# Varying a nanobody against ribosomal protein bS20

The nanobody covered a mostly helical surface of bS20, a protein of the small ribosomal subunit from Cyanobacteriota. On this surface, a hydrophobic patch of methionine, phenylalanine, leucine and valine lay among charged and polar side chains. All structures and binding effects described here were computed, not measured.

Target sequence: MANNNSAKKRIQIAERNRIQNRTYKSAMRTLMKRCFEACGAYSEKPSEDAKKDIQNSMNDAFSKIDKAVKTGVLHRNTGANQKSRLTSVVKKTIEPVVK

Starting nanobody sequence: QVQLQESGGGLVQAGGSLRLSCTTSGRTDILVQVSWFRQAPGEEREFVGAIVIEFDITDYADSVKGRFTISRDNAKNTFYLQMNSLKTEDTAVYYCAAAANGGGYNPRGYPYWGQGTQVTVSS

This is the structural model for those sequences.
Amino acid sequence: MANNNSAKKRIQIAERNRIQNRTYKSAMRTLMKRCFEACGAYSEKPSEDAKKDIQNSMNDAFSKIDKAVKTGVLHRNTGANQKSRLTSVVKKTIEPVVK
Amino acid sequence: QVQLQESGGGLVQAGGSLRLSCTTSGRTDILVQVSWFRQAPGEEREFVGAIVIEFDITDYADSVKGRFTISRDNAKNTFYLQMNSLKTEDTAVYYCAAAANGGGYNPRGYPYWGQGTQVTVSS
């Protein structure tokens, strides 16, 4: 049995997975930040252009989540949760509850 | 409703450090974003930094980037502003503010405010 070759392959796979996960987290942080910045701009000065900026940035984040799920970097349930949480922030921004 | 209470302000030497706390209470489950603002005498309130609660995504004003850090303790419903390498220009009343949406960089985006805590940086 080729235990040394199997161990080397397991180490290579673990390192590749760690790099892919770190790369995803960094890219996702950037896309989420852009979306929250767009939400803030809308909250300060509502307009149709500001709403489009929110939609565009949210679409970019959704695309990244979908790709991460497809490639196995992210579990399907985690991806759905992230989309739901982002959607909630966007809806609260565009349709705020005023008291 | 939501209530916020700042603490930890005081007098500190330039180059020193100080940690502010913002304790939230009430309907904290509705909060999306907590931000720190500051106001020097005769000035408008100025954005210092923000944290988007569910994502732990932070952002900072250029003037404090690299020196200030926002963190939180979910168990205590408390947000912290760690201020390092303090300058006399950091002297201000510091406010925490919270919003149930993306609040942005302008105080207008925040319906909930604390009373403020004074930070004085001596040379």

Residues are numbered sequentially along each chain, not by an antibody scheme. Initially, the binder's CDR2 loop lay over target Met32, Phe36 and Arg85, CDR1 touched target Val89, and CDR3 reached target Glu37, Ser43, Glu44 and Thr93. Each mutant was built from and compared with the best binder so far, called the reference.

## Asn101→Tyr

Binder Asn101, in CDR3, rested against target Thr93. Following Asn101→Tyr, the nanobody was predicted to bind much more strongly, and this mutant became the reference. Tyrosine kept that contact and added target Ser43, probably because its broad ring could span the two helices bearing these residues.

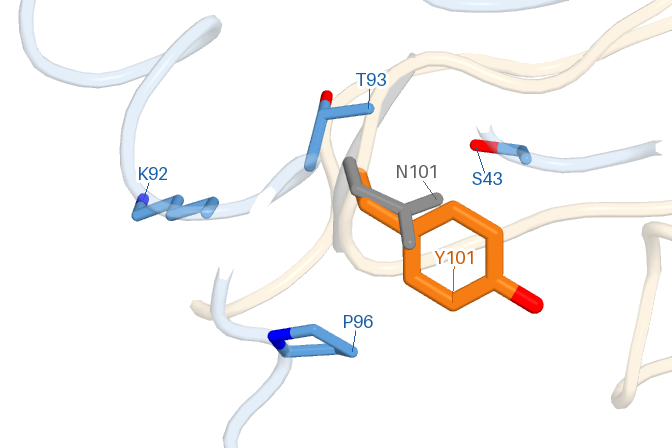
Asn101→Tyr is shown with the old side chain in gray, the new one in orange, and target Ser43, Lys92, Thr93 and Pro96 in blue. Throughout, dashed lines are the polar contacts of just the one model drawn; the description keeps to bonds found in a majority of the models.

## Phe55→Trp

In CDR2, Phe55 nestled among target Met32, Phe36, Arg85 and Leu86. Swapped into the reference, Phe55→Trp severely impaired predicted binding and was dropped. The mutant could not be placed reliably on the target. The larger indole may not have fitted the space.

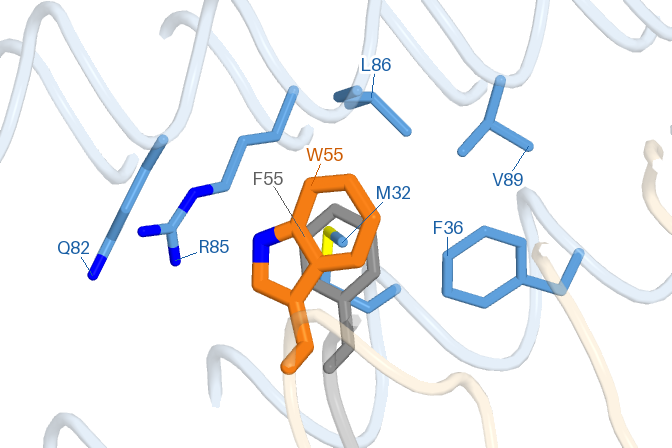
Phe55→Trp is shown among target Met32, Phe36, Arg85 and Leu86.

## Glu54→Tyr

Glu54 of CDR2 made a backbone hydrogen bond to target Arg85. Carrying Glu54→Tyr, the binder was modelled to bind far worse, so the reference stood. Tyrosine kept the bond, lay against target Arg85 and Val89, and hydrogen-bonded to target Lys92. These gains perhaps mattered less than losing a negative charge beside Arg85, the glutamate's salt-bridge partner in the starting model.

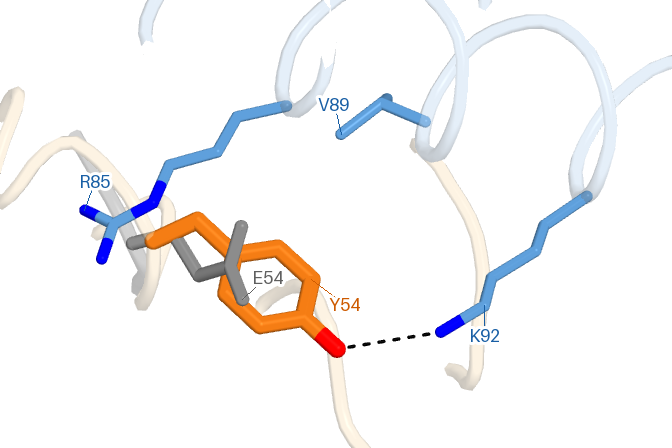
Glu54→Tyr appears with target Arg85, Val89 and Lys92.

## Ala100→Met

Ala100 in CDR3 only grazed target Lys92 and Val98. Following Ala100→Met, the binder was expected to bind much less tightly, and alanine stayed. No dependable pose emerged, though a long side chain might have crowded the loop.

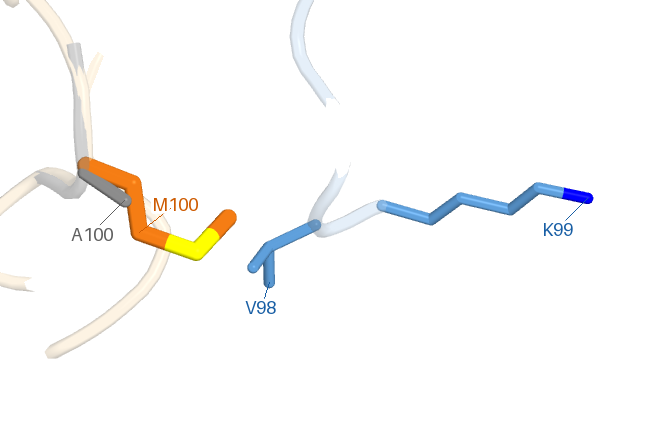
Ala100→Met is laid onto the earlier design's pose, near target Val98 and Lys99.

## Tyr101→Leu

The binder's Tyr101 bridged target Ser43 and Thr93. After Tyr101→Leu, computed binding was far weaker, and the mutant was set aside. Its placement was uncertain. Leucine is hydrophobic too, which suggested that the ring's shape or hydroxyl mattered.

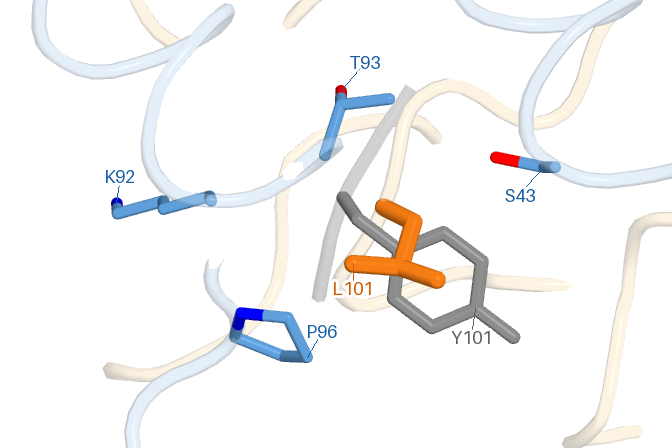
Tyr101→Leu is drawn with target Ser43, Lys92, Thr93 and Pro96.

## Tyr101→Glu

Tyr101→Glu put an acid in place of the same ring on target Ser43 and Thr93. The substitution sharply reduced predicted binding and was not kept. The model gave no trustworthy contacts, but stripping water from a carboxylate could have been costly here.

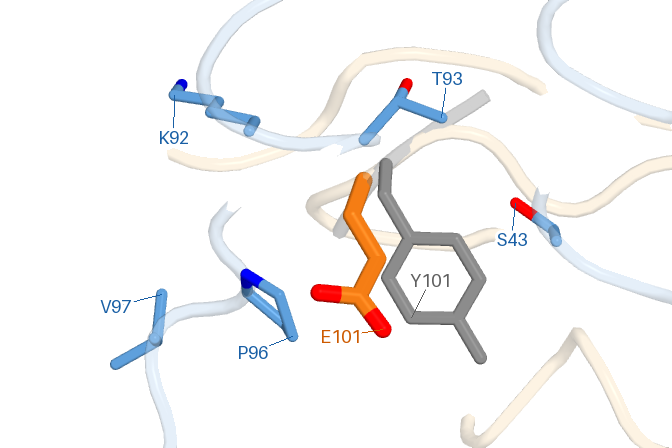
Tyr101→Glu is drawn with target Ser43, Lys92, Thr93, Pro96 and Val97.

## Tyr105→Ile

In the reference, Tyr105 of CDR3 formed a backbone hydrogen bond to target Glu44. Carrying Tyr105→Ile, the binder was predicted to bind far worse, so tyrosine remained. The pose was unresolved, and a backbone bond alone did not explain the result. Isoleucine, branched close to the backbone, may have distorted the loop.

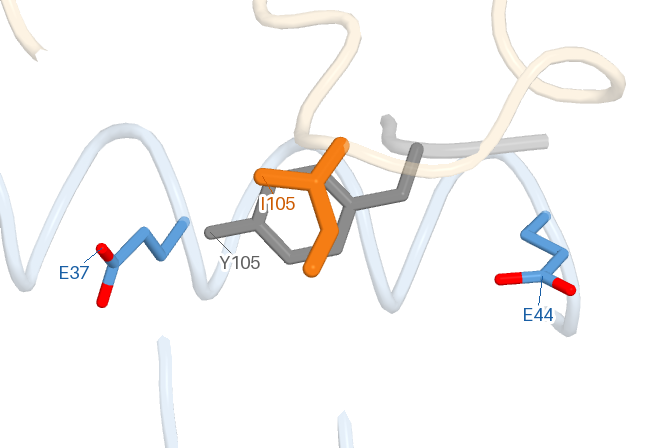
Tyr105→Ile appears beside target Glu37 and Glu44.

## Ile57→Arg + Thr58→Val

In CDR2, Ile57 touched target Arg29, Met32, Lys33 and Phe36, while binder Thr58 made a backbone hydrogen bond to target Lys33. Following both substitutions, much looser binding was expected, and neither was retained. No reliable complex was obtained. Arginine could have been repelled by the basic target residues, but its effect could not be separated from valine's.

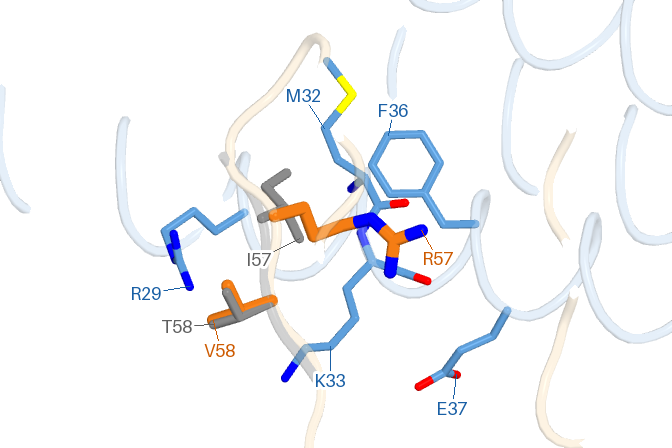
Ile57→Arg + Thr58→Val is laid onto the earlier design's pose, with target Arg29, Met32, Lys33 and Phe36.

## Gly102→Tyr

Gly102 in CDR3 hydrogen-bonded through its backbone to target Ser43 and Thr93. Following Gly102→Tyr, the nanobody was computed to bind much more weakly, leaving the reference unchanged. Tyrosine preserved both bonds and reached target Phe36, Cys39 and Gly40, but binder Tyr101 lost its packing. The new ring apparently gained its contacts at its neighbour's expense.

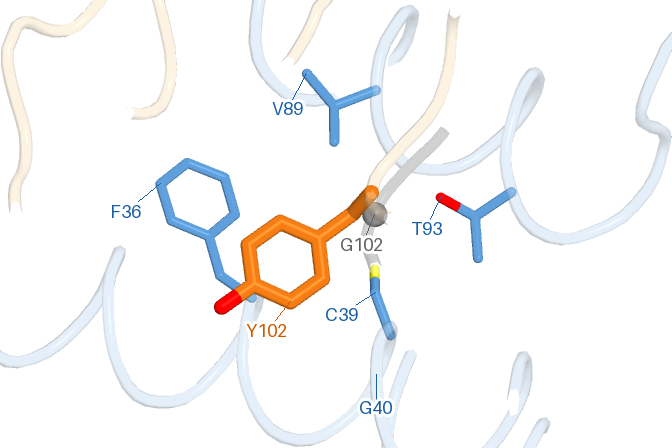
Gly102→Tyr is shown with target Phe36, Cys39, Gly40 and Thr93.

## Phe55→Tyr

Phe55→Tyr added a hydroxyl to the binder ring seated among target Met32, Phe36, Arg85 and Leu86. This small change greatly impaired modelled binding and was discarded. As with tryptophan, the pose was uncertain. Both results suggested a snug site with little tolerance for added bulk or polarity.

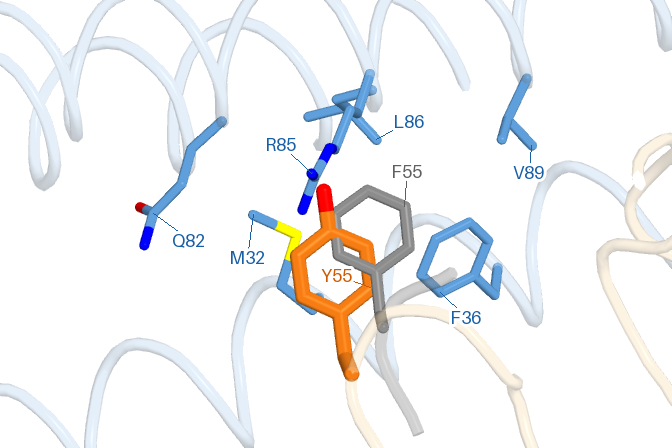
Phe55→Tyr appears among target Met32, Phe36, Gln82, Arg85 and Leu86.

## Val52→Leu

Val52 of CDR2 leaned on target Phe36. Carrying Val52→Leu, the binder was predicted to bind far worse than the reference, which was retained. Leucine still met Phe36, but the pose shifted: binder Glu54 gained packing against target Arg85, while binder Ile57 lost target Phe36. The extra carbon seemingly acted as a wedge.

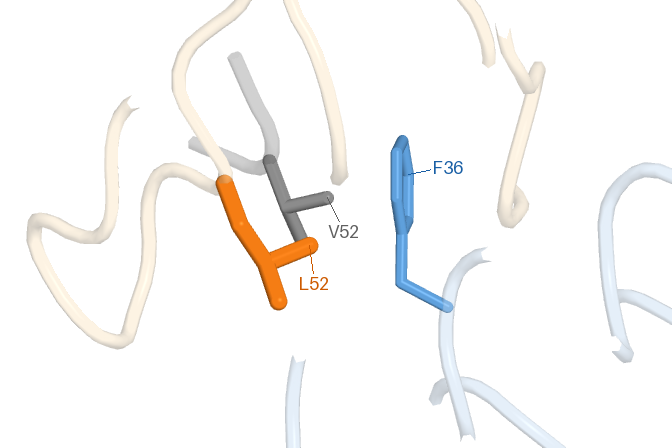
Val52→Leu is drawn beside target Phe36.

## Tyr101→Lys

Tyr101→Lys replaced the ring on target Ser43 and Thr93 with a flexible, positive chain. This mutant was expected to bind less tightly and was not kept, although the loss was milder than with leucine or glutamate. Lysine lay along target Lys92 and Thr93 but missed Ser43, so its long hydrocarbon stem may have partly stood in for the ring.

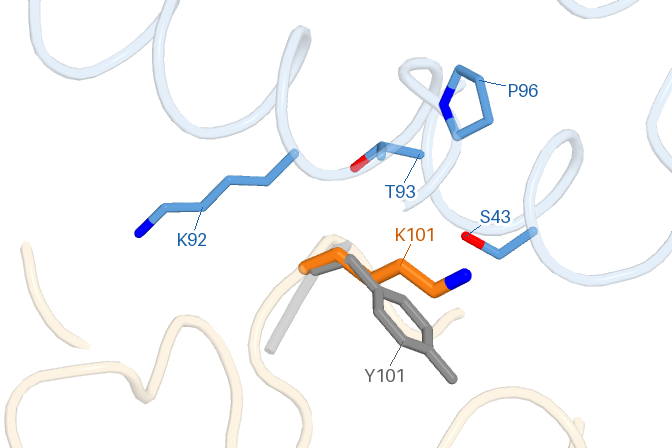
Tyr101→Lys is shown with target Ser43, Lys92, Thr93 and Pro96.

## Glu54→Trp

Binder Glu54 held target Arg85 through a backbone hydrogen bond. Following Glu54→Trp, predicted binding was much weaker, and glutamate stayed. Tryptophan retained the bond and rested on target Arg85 and Ser88. As with tyrosine, added packing apparently could not make up for the missing acid.

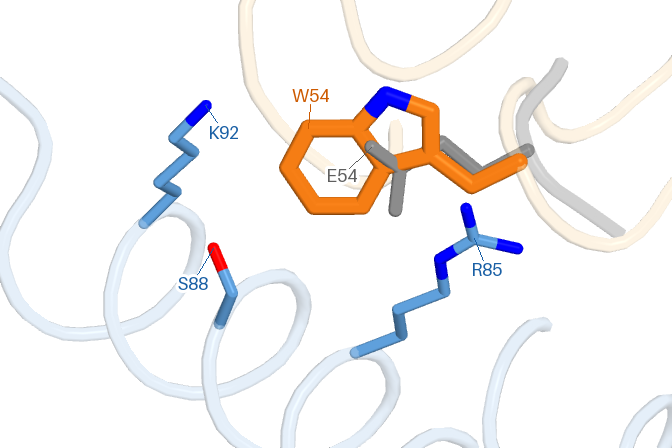
Glu54→Trp appears with target Arg85, Ser88 and Lys92.

## Asp56→Gly + Tyr101→Ile

Asp56 in CDR2 just brushed target Arg29, while Tyr101 in CDR3 covered target Ser43 and Thr93. Swapped into the reference, the pair severely impaired computed binding and was dropped. The contacts could not be established. Losing the ring would fit the other results at position 101, though glycine might also have loosened CDR2.

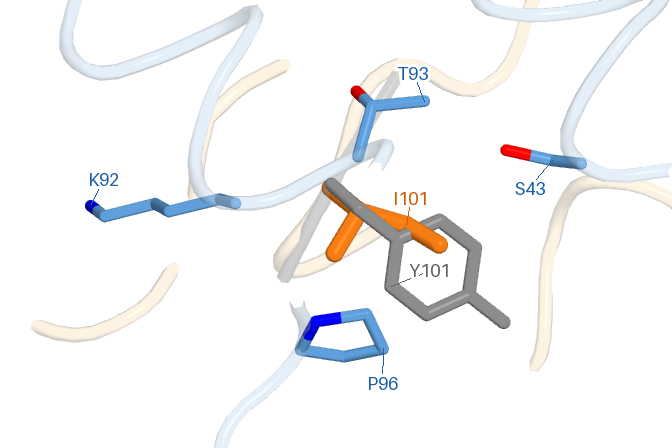
Tyr101→Ile is drawn with target Ser43, Lys92, Thr93 and Pro96.

## Gly109→Asn

Gly109 in CDR3 had no consistent contact with the target. Carrying Gly109→Asn, the binder was predicted to bind better and became the reference. Asparagine settled against target Ser43 and Glu44, probably extending the interface with a side chain suited to this polar edge.

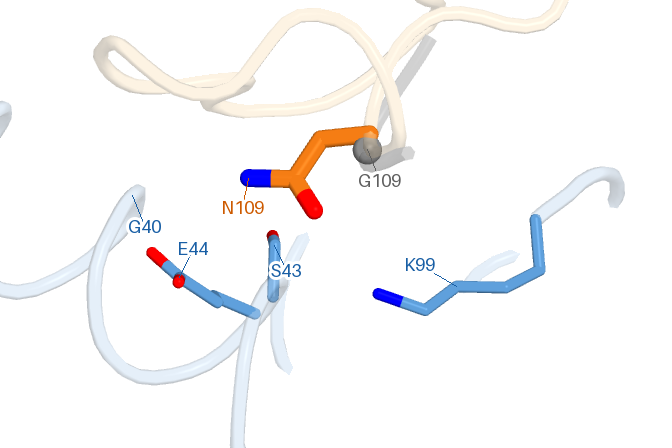
Gly109→Asn is shown with target Gly40, Ser43, Glu44 and Lys99.

## Gly104→Asn

Gly104, also in CDR3, lightly touched target Gly40. Following Gly104→Asn, the binder was expected to bind far less tightly, so glycine was retained. Asparagine hydrogen-bonded to target Glu44 and the backbone of target Gly40, and other contacts rearranged: binder Asp59, for example, gained a salt bridge to target Lys33. However, binder Gly102 lost its bonds to target Ser43 and Thr93, which plausibly outweighed the gains.

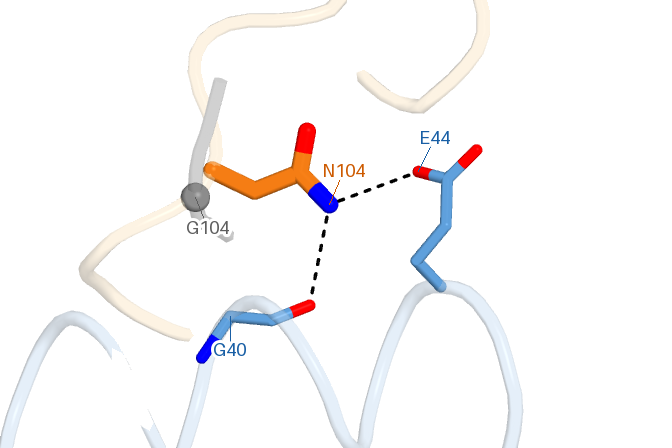
Gly104→Asn appears beside target Gly40 and Glu44.

## Ile57→Tyr + Asp59→Phe

In CDR2, Ile57 lay across target Arg29, Met32, Lys33 and Phe36, and binder Asp59 sat near the like-charged target Glu37. Following both substitutions, the nanobody was predicted to bind more strongly and became the reference.

Tyr57 kept the packing and added a hydrogen bond to the backbone of target Arg29, whereas Phe59 only skimmed target Lys33. Binder Val32 gained contact with target Lys92, and binder Thr58 lost its bond to target Lys33. The new bond, relief of charge repulsion or both could have helped, but neither substitution was tested alone.

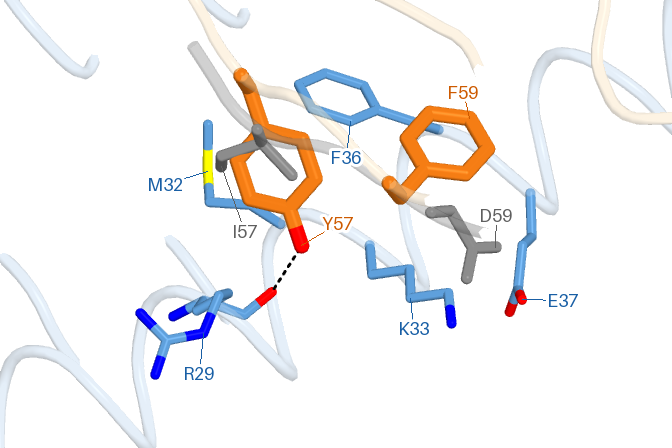
Ile57→Tyr + Asp59→Phe is shown with target Arg29, Met32, Lys33, Phe36 and Glu37.

## Tyr105→Phe + Pro111→Ser

In CDR3, Tyr105 pressed against target Glu37 and hydrogen-bonded to it, while binder Pro111 touched target Lys99. Together, the substitutions greatly impaired modelled binding and were not kept. Phe105 kept the packing without the bond, Ser111 scarcely reached Lys99, and binder Tyr57 lost target Met32. Any of these losses could have contributed.

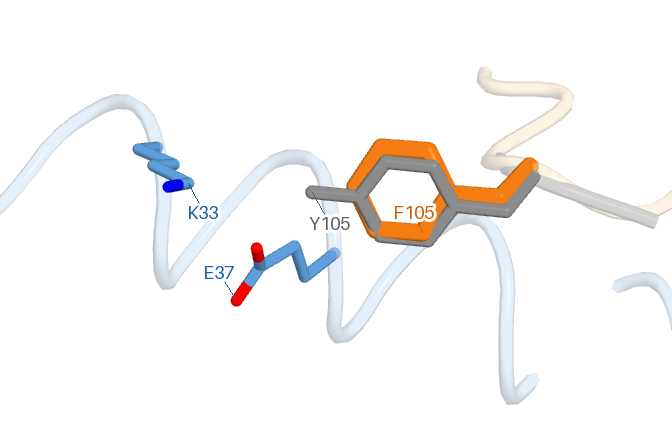
Tyr105→Phe is drawn with target Lys33 and Glu37.

## The resulting design and what bS20 favored

The best design carried Ile57→Tyr + Asp59→Phe + Asn101→Tyr + Gly109→Asn. It was predicted to bind far better than the starting nanobody, with a confidently modelled interface.

Final sequence: QVQLQESGGGLVQAGGSLRLSCTTSGRTDILVQVSWFRQAPGEEREFVGAIVIEFDYTFYADSVKGRFTISRDNAKNTFYLQMNSLKTEDTAVYYCAAAAYGGGYNPRNYPYWGQGTQVTVSS

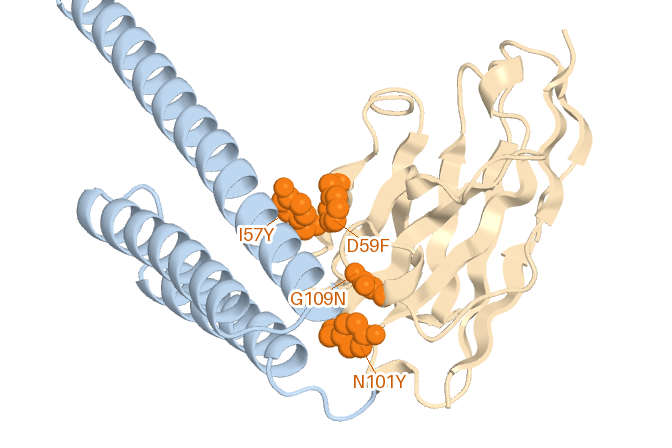
The whole final complex is shown with the target in pale blue, the binder in pale orange, and side chains that differ from the start as orange spheres.

In CDR2, the predictions favored close-fitting nonpolar side chains, Val52 and Phe55, against the patch around target Phe36. They preferred an acid to an aromatic ring at binder position 54, beside target Arg85. Binder Tyr57 and Phe59 were favored as a pair, combining broad packing and a hydrogen bond with the removal of an acid near target Glu37.

In CDR3, they favored the Tyr101 ring across target Ser43 and Thr93, with glycines at binder positions 102 and 104, which apparently let that packing and the loop's backbone bonds coexist. The polar edge suited hydrogen-bonding side chains: binder Tyr105 bonded to target Glu37, binder Asn106 to target Glu44, and binder Asn109 to the backbone of target Gly40. Binder Pro111 added packing against target Lys99.

The predictions argued against extra bulk at binder positions 52, 55, 100, 102 and 104, and against giving up the tyrosines at 101 and 105. They also disfavored new contacts that came at the cost of the binder's hold on target Ser43 and Thr93.